User: A lone tryptophan sits on a strand of my target, bacterial small ribosomal subunit protein bS6. How does this nanobody meet the surface around it?

Target: MNKYELTVILEGKATAAKKKSVLETLEKSIKLLEGKIEKTEDWGVKELFHEIRKVKEGLYLHMPFELLAKSIKPLEIKLKAEENILRYLIVRTEAQK

Starting nanobody: EVQLVESGGGLVQPGGSLRLSCAASGFTIIDYLMSWVRQAPGKGLEWIGRILGDWYLHYNPSLESLVTISRDNSKNTLYLQMNSLRAEDTATYYCARIDVIGSDGPPEGRSYWGQGTTVTVSS

The two are predicted to dock like this:
């Protein structure tokens, strides 16, 4: 089992129902792949701005989780299929050289 | 060829400030997940923070009040501003490009590291 962090971005005006639906889908997907979510953090709505890019806002959800390395690709397929996820990022939790 | 070159380290007095630089070549830093990591003598690696594009910036909670990560995209350079330095901040500071976990990247992770720049905080 490797330790990862998943950050997902939903539209900034996502309803509580949409947020709950996405979280349930992610929990089911990770559990089906024999992984474990450590916790779920709501980072709130953030404005997306850097240099000359147009401003766009999103709701940020952050989930430290554990998963087998071989299960990352199946998880990514499920993430890409989720219509309510605008962007996602998976990183390893610990620094490694 | 991916290259990362850190600079700006040196001797600084307790309570001082220092800005480290990381010049990147072979890729455009705004398009990749960039990280600062440090290693104190005899200790393991400690991540400081990570930045990607205009939408992701996450700091190690234990260091968040002491550091600021920024970029100058015209110079393709990543910065680490450190304030109120203490002796325990003595370390080698590394800049890294962390390939995002995904279908095209390895699930174990892939990273590219600079040689590091040494910061010594001492009276």
């Amino acid at each position: 089992m490797n330790k990862y962090e998943l950050t997902v971005i939903l539209e900034g005006k996502a309803t509580a129902a949409k947020k709950k639906s996405v979280l349930e889908t992610l929990e089911k997907s990770i559990k089906l792949l024999e992984g474990k979510i450590e916790k779920t953090e709501d980072w709130g709505v953030k404005e997306l701005f850097h240099e000359i890019r147009k401003v766009k806002e999103g709701l940020y959800l952050h989930m430290p989780f554990e998963l087998l390395a071989k299960s990352i690709k199946p998880l990514e397929i499920k993430l890409k299929a989720e219509e309510n996820i605008l962007r996602y990022l998976i990183v390893r939790t610990e620094a490694q050289k | 060829e991916v290259q990362l070159v850190e600079s700006g380290g040196g001797l600084v007095q307790p309570g001082g400030s220092l800005r480290l630089s990381c010049a990147a070549s072979g890729f455009t830093i705004i398009d990749y997940l960039m990280s600062w990591v440090r290693q104190a003598p005899g200790k393991g690696l400690e991540w400081i923070g990570r930045i990607l594009g205009d939408w992701y910036l996450h700091y190690n909670p234990s260091l968040e009040s002491l550091v600021t990560i920024s970029r100058d995209n015209s110079k393709n350079t990543l910065y680490l501003q450190m304030n109120s330095l203490r002796a325990e901040d003595t370390a080698t500071y590394y800049c890294a490009r962390i390939d995002v976990i995904g279908s095209d990247g390895p699930p174990e992770g892939r990273s590219y590291w600079g040689q590091g720049t040494t910061v010594t905080v001492s009276s």

Reply: That tryptophan, target Trp43, lies against binder His58. Other CDR2 residues cover target Thr7, Ile9 and Leu89, CDR3 pairs with the strand at target Ile90, and the framework meets the target's tail. Numbering is sequential along each chain. All structures and outcomes here come from computed predictions, not measured affinities.

User: With that design as the baseline, would binder replacements Leu33 to Tyr and Ile101 to Leu help or hurt?

Reply: Neither, really, by prediction, so the baseline stays. Tyr33 adds a hydrogen bond to target Thr7, but Leu101 loses packing against target Tyr4 and Val91. The pose shifts, and binder Trp55 leaves target Ile9, Tyr60 and Arg87. Gains and losses may cancel.

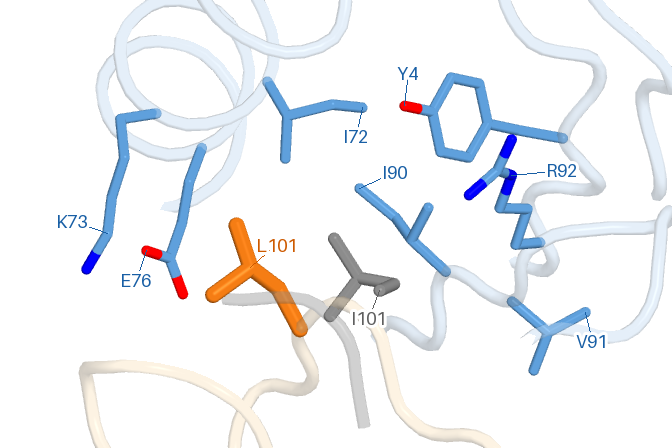
Ile101 to Leu, with the old side chain gray, the new one orange, and target residues including Tyr4, Ile72 and Ile90 blue. Only one of the repeated predictions is pictured each time, with dashes for its possible hydrogen bonds; some don't hold up in repeat predictions, and the text doesn't count them.

User: What do you anticipate from Arg50 to Ser?

Reply: A decline in predicted binding. In CDR2, Arg50 forms a salt bridge with target Glu5. Serine is short and uncharged, which probably explains the result, though the candidate has no reliable pose to inspect.

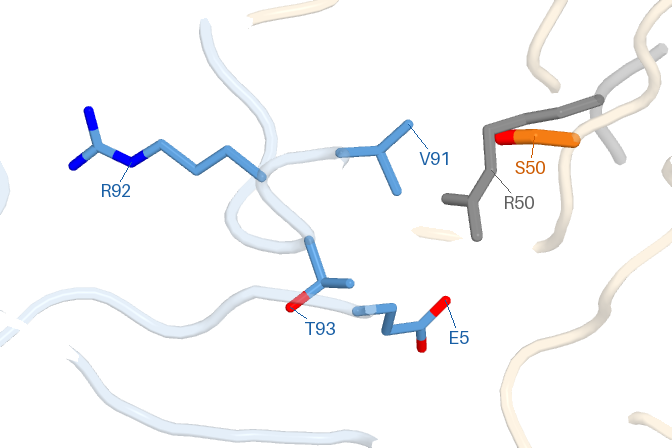
Arg50 to Ser, near target Glu5, Val91 and Arg92.

User: Is His58 to Pro with Ser103 to Tyr an improvement?

Reply: No, it is a large predicted step backward, with no dependable pose. His58 rests on target Trp43, while Ser103 only grazes target Glu76. Proline could remove the ring contact and distort the backbone, or tyrosine could crowd CDR3; the effects cannot be separated.

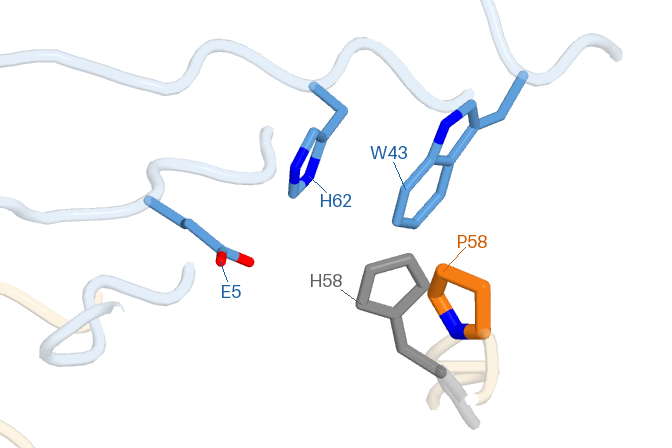
His58 to Pro, overlaid on the baseline pose beside target Glu5, Trp43 and His62.

User: Does Ile30 to Ser with Ile101 to Leu tend to improve or spoil binding?

Reply: It seems to do neither in the predictions. Binder position 30 makes no lasting contact either way. Leu101 touches target Tyr4 and Arg92 but lacks isoleucine's backbone hydrogen bond to target Ile90. A similar hydrophobic side chain appears tolerable here, without evident benefit.

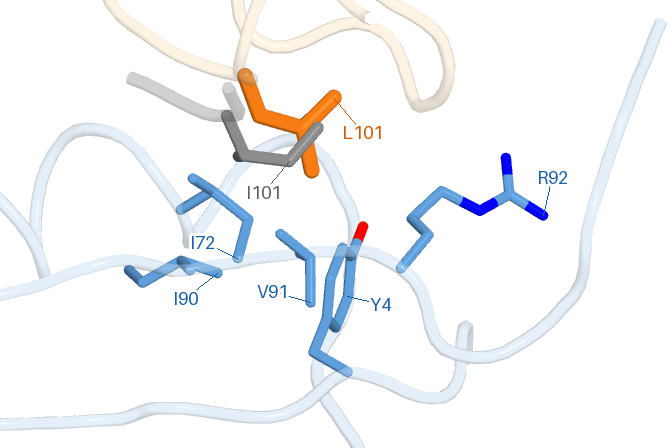
Ile101 to Leu, among target Tyr4, Ile72, Ile90 and Arg92.

User: For His58 to Gly with Gly102 to Thr, which way does binding move?

Reply: Neither way, as modelled. Gly58 gives up most of the contact with target Trp43, while Thr102 hydrogen-bonds to the backbone of target Tyr88 in a shifted pose. Either the histidine is dispensable or the new contacts compensate.

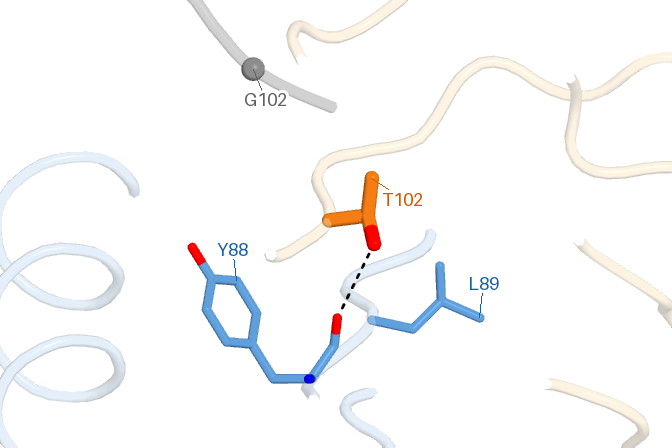
Gly102 to Thr near target Tyr88 and Leu89, with the old binder overlaid on the new pose.

User: Would Trp55 to Thr help or hurt?

Reply: Hurt, and badly, the prediction says. This CDR2 tryptophan lies against target Ile9, Leu48 and Arg87, and its backbone bonds to target Tyr60. The candidate cannot be placed with confidence, plausibly because threonine is too small to cover that surface.

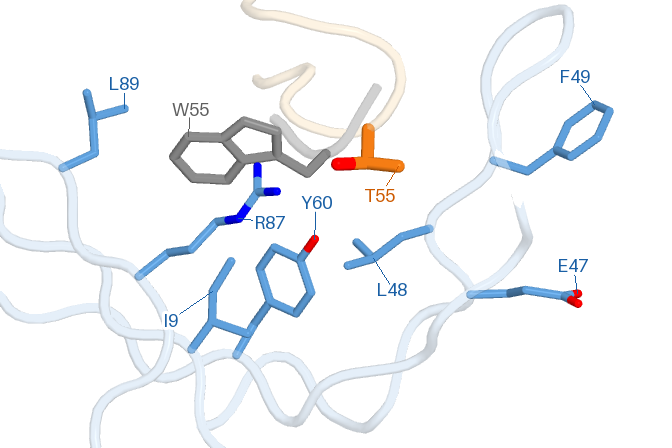
Trp55 to Thr, overlaid on the baseline pose near target Ile9, Leu48, Tyr60 and Arg87.

User: What would you expect from Asp54 to Ala with Tyr56 to Asn?

Reply: A steep decline in computed binding, with no settled pose. Asp54 touches target His50, and Tyr56 covers target Thr7 and Leu89. Trading an aromatic ring for a small polar amide may uncover that patch, although neither replacement is tested alone.

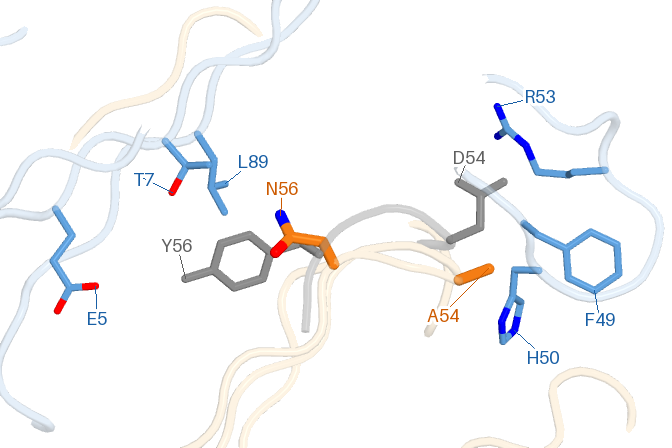
Asp54 to Ala and Tyr56 to Asn, overlaid on the baseline pose near target Thr7, His50 and Leu89.

User: Does Leu52 to Val with Gly53 to Leu improve on the baseline?

Reply: No, it is a predicted step backward, and its placement is uncertain. Leu52 only brushes target Leu89 and Gly53 has no stable contact, so lost contacts explain little. Perhaps the replacements disturb the shape of CDR2.

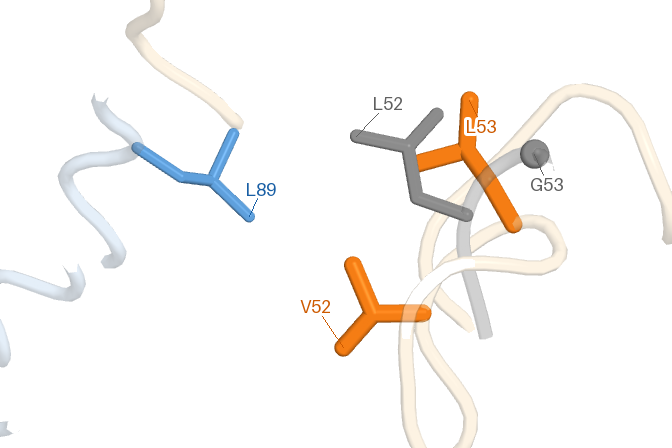
Leu52 to Val and Gly53 to Leu, beside target Leu89.

User: Does Asp54 to Tyr improve or spoil binding?

Reply: Apparently neither, as computed. Tyrosine keeps the contact with target His50 and adds target Phe49, while binder Val37 loses target Ala95. Extra aromatic surface against this target loop seems to buy little.

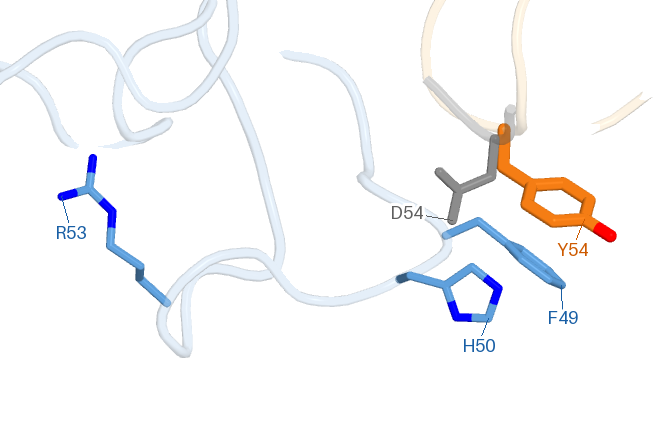
Asp54 to Tyr, near target Phe49, His50 and Arg53.

User: Give the direction of any change for Asp104 to Ser.

Reply: Upward: predicted binding improves, and this candidate becomes the baseline. Asp104 has no steady partner, whereas Ser104 nestles against target Arg87 and Tyr88, bonding to the latter's backbone through both its own backbone and its hydroxyl. Binder Gly102 also pairs with the backbone of target Ile90, although binder Pro107 loses its contacts. A small, neutral residue probably lets CDR3 lie along the strand's edge, where a carboxylate would be costly to bury.

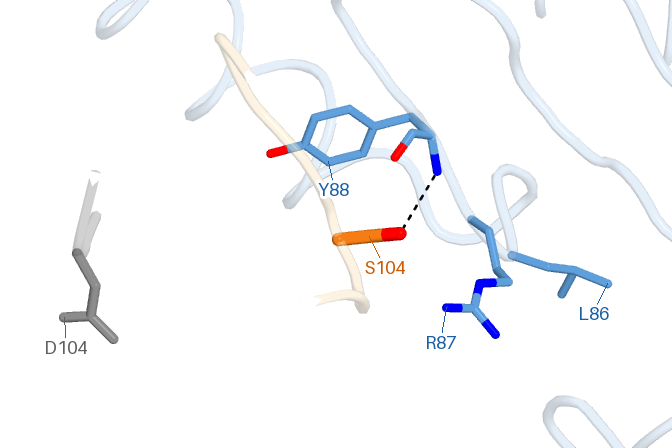
Asp104 to Ser near target Leu86, Arg87 and Tyr88, with the old binder overlaid on the new pose.

User: Would Leu52 to Tyr with Ser104 to Phe help or hurt?

Reply: Hurt, by prediction. Either residue at binder position 52 touches target Leu89. Phe104 reaches further, to target Lys80 and Leu86, but forfeits the hydrogen bonds to target Tyr88. Those bonds may matter more than added packing, though Tyr52 could contribute.

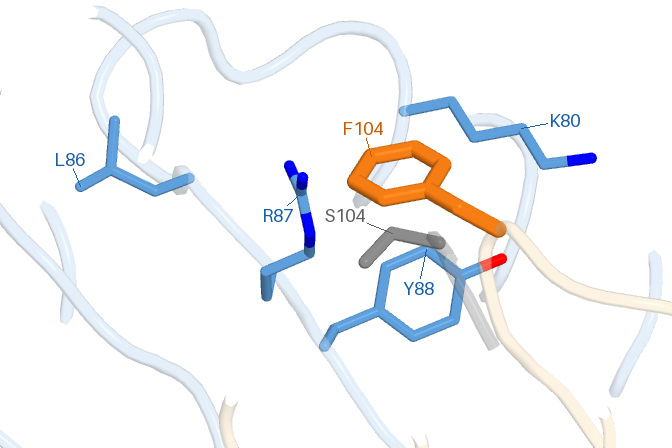
Ser104 to Phe, beside target Lys80, Leu86, Arg87 and Tyr88.

User: What do you anticipate from Tyr56 to Met with His58 to Gln?

Reply: A sharp predicted decline, without a trustworthy pose. Flexible chains replace the rings that meet target Thr7, Leu89 and Trp43 in the starting design. Since an earlier candidate tolerates glycine at binder position 58, losing Tyr56 is the likelier cause, but that remains an inference.

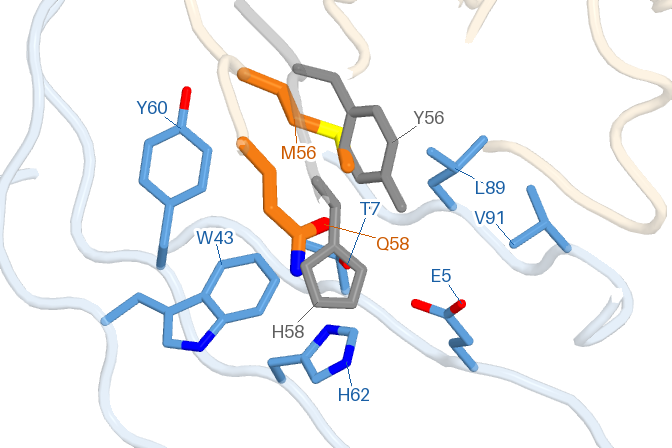
Tyr56 to Met and His58 to Gln, near target Thr7, Trp43, His62 and Leu89.

User: Is Asp54 to Ser an improvement?

Reply: No, it is predicted to be on par and is not kept. Aspartate skims target Phe49, while serine sits against it and adds a backbone hydrogen bond. Again, closer contact with this loop brings no clear reward.

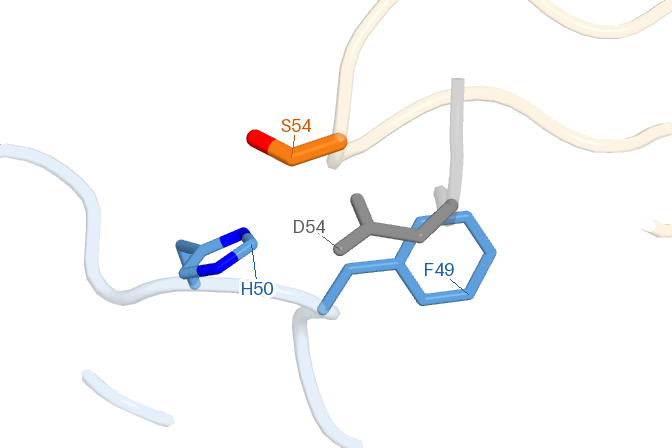
Asp54 to Ser, beside target Phe49 and His50.

User: Does Ile30 to Asn with Gly102 to Ala tend to improve or spoil binding?

Reply: It tends to improve modelled binding, and both replacements enter the baseline. Binder position 30 still has no steady contact. Ala102 keeps the backbone bond to target Ile90 and adds packing against target Glu76 and Ile90. Its methyl group may fill a small gap and steady the loop, but Asn30 could share the credit.

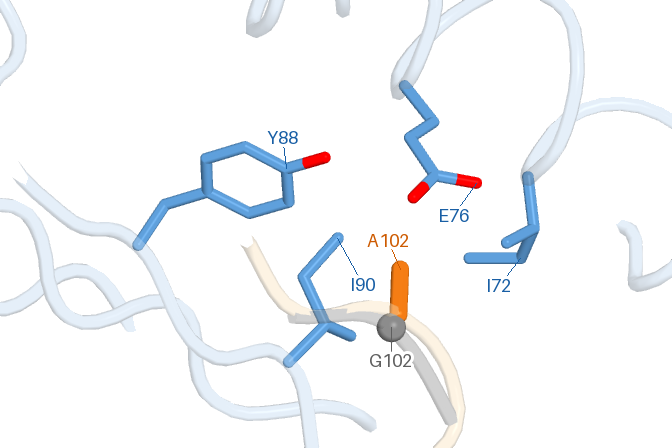
Gly102 to Ala, among target Ile72, Glu76, Tyr88 and Ile90.

User: Which way does binding go for Asp54 to Ala with Asp99 to Glu?

Reply: Upward in the predictions, so both are carried forward. Ala54, like aspartate, only grazes the loop around target Phe49. Glu99 just reaches target Val91, where Asp99 has no stable contact. Binder Ser103 gains a backbone hydrogen bond to target Tyr88, while binder Ile51 and Leu57 leave target Phe49. These changes do not clearly explain the gain.

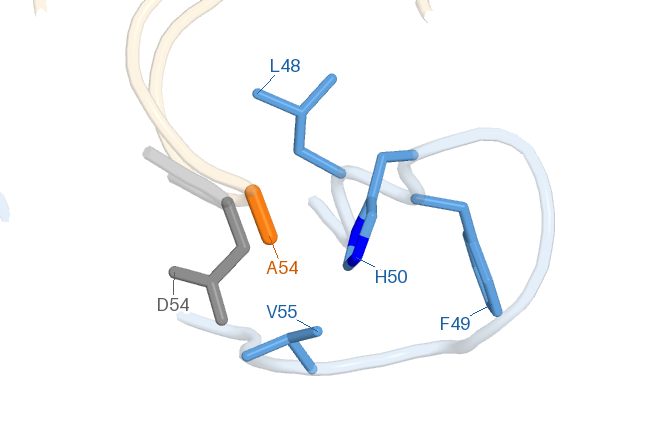
Asp54 to Ala, near target Leu48, Phe49 and His50.

User: Would Trp55 to Tyr help or hurt?

Reply: Hurt, with a large computed loss. Tyrosine retains the backbone bond to target Tyr60 and the contact with target Arg87, but loses target Ile9 and Leu89. Together with the threonine result, this suggests that the hydrophobic patch needs the breadth of tryptophan's fused rings.

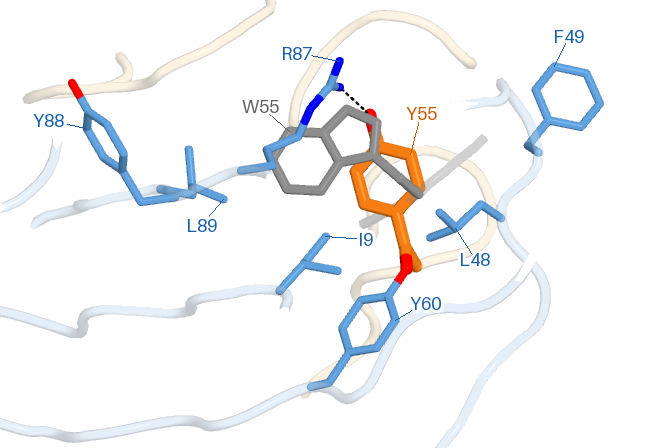
Trp55 to Tyr, among target Ile9, Tyr60, Arg87 and Leu89.

User: What would you expect from Ala54 to Asp with Ala102 to Val?

Reply: A large decline in predicted binding. Asp54 gains a hydrogen bond to target His50 and Val102 adds contact with target Tyr88, yet binder Ser103 loses its bond to Tyr88, and binder Arg50 its bond to target Arg92. Branched valine may crowd the strand pairing, though restoring aspartate may also cost something.

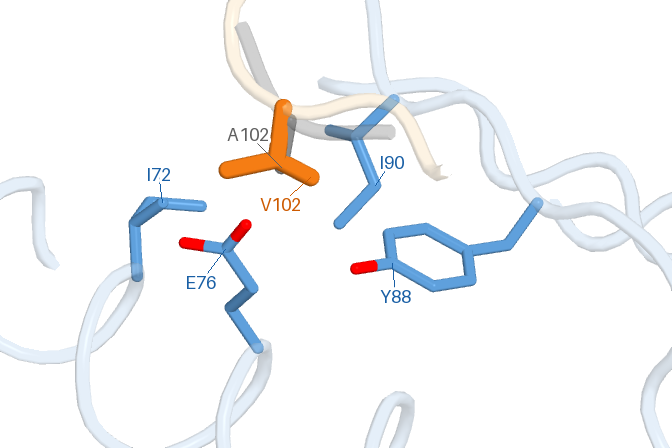
Ala102 to Val, among target Ile72, Glu76, Tyr88 and Ile90.

User: Which design comes out best overall?

Reply: The one combining Ile30 to Asn, Asp54 to Ala, Asp99 to Glu, Gly102 to Ala and Asp104 to Ser. It ranks far above the start, and its predicted interface is moderately confident.

Final nanobody: EVQLVESGGGLVQPGGSLRLSCAASGFTINDYLMSWVRQAPGKGLEWIGRILGAWYLHYNPSLESLVTISRDNSKNTLYLQMNSLRAEDTATYYCARIEVIASSGPPEGRSYWGQGTTVTVSS

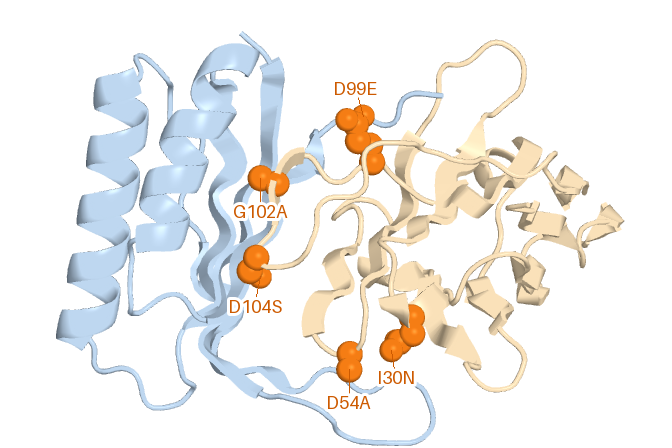
The final complex, with the target pale blue, the binder pale orange, and side chains that differ from the start as orange spheres.

User: What does this target want from a binder?

Reply: The predictions favor a CDR3 that pairs with the target's backbone from Tyr88 to Ile90, using hydrophobic Ile101, compact Ala102 and a small hydrogen-bonding Ser104. In CDR2 they favor broad Trp55 over target Ile9, Arg87 and Leu89, positive Arg50 opposite target Glu5, and probably aromatic Tyr56 over target Thr7 and Leu89. Framework Val37, Leu45 and Trp113 cradle the target's tail, though no replacement tests them.

They disfavor shrinking binder Trp55, swapping Arg50 for a short neutral residue, or placing aspartate at 104. Paired replacements also suggest, less firmly, avoiding bulk at binder positions 53 and 104, proline at 58 and valine at 102, although threonine at 102 is tolerated in a different pose.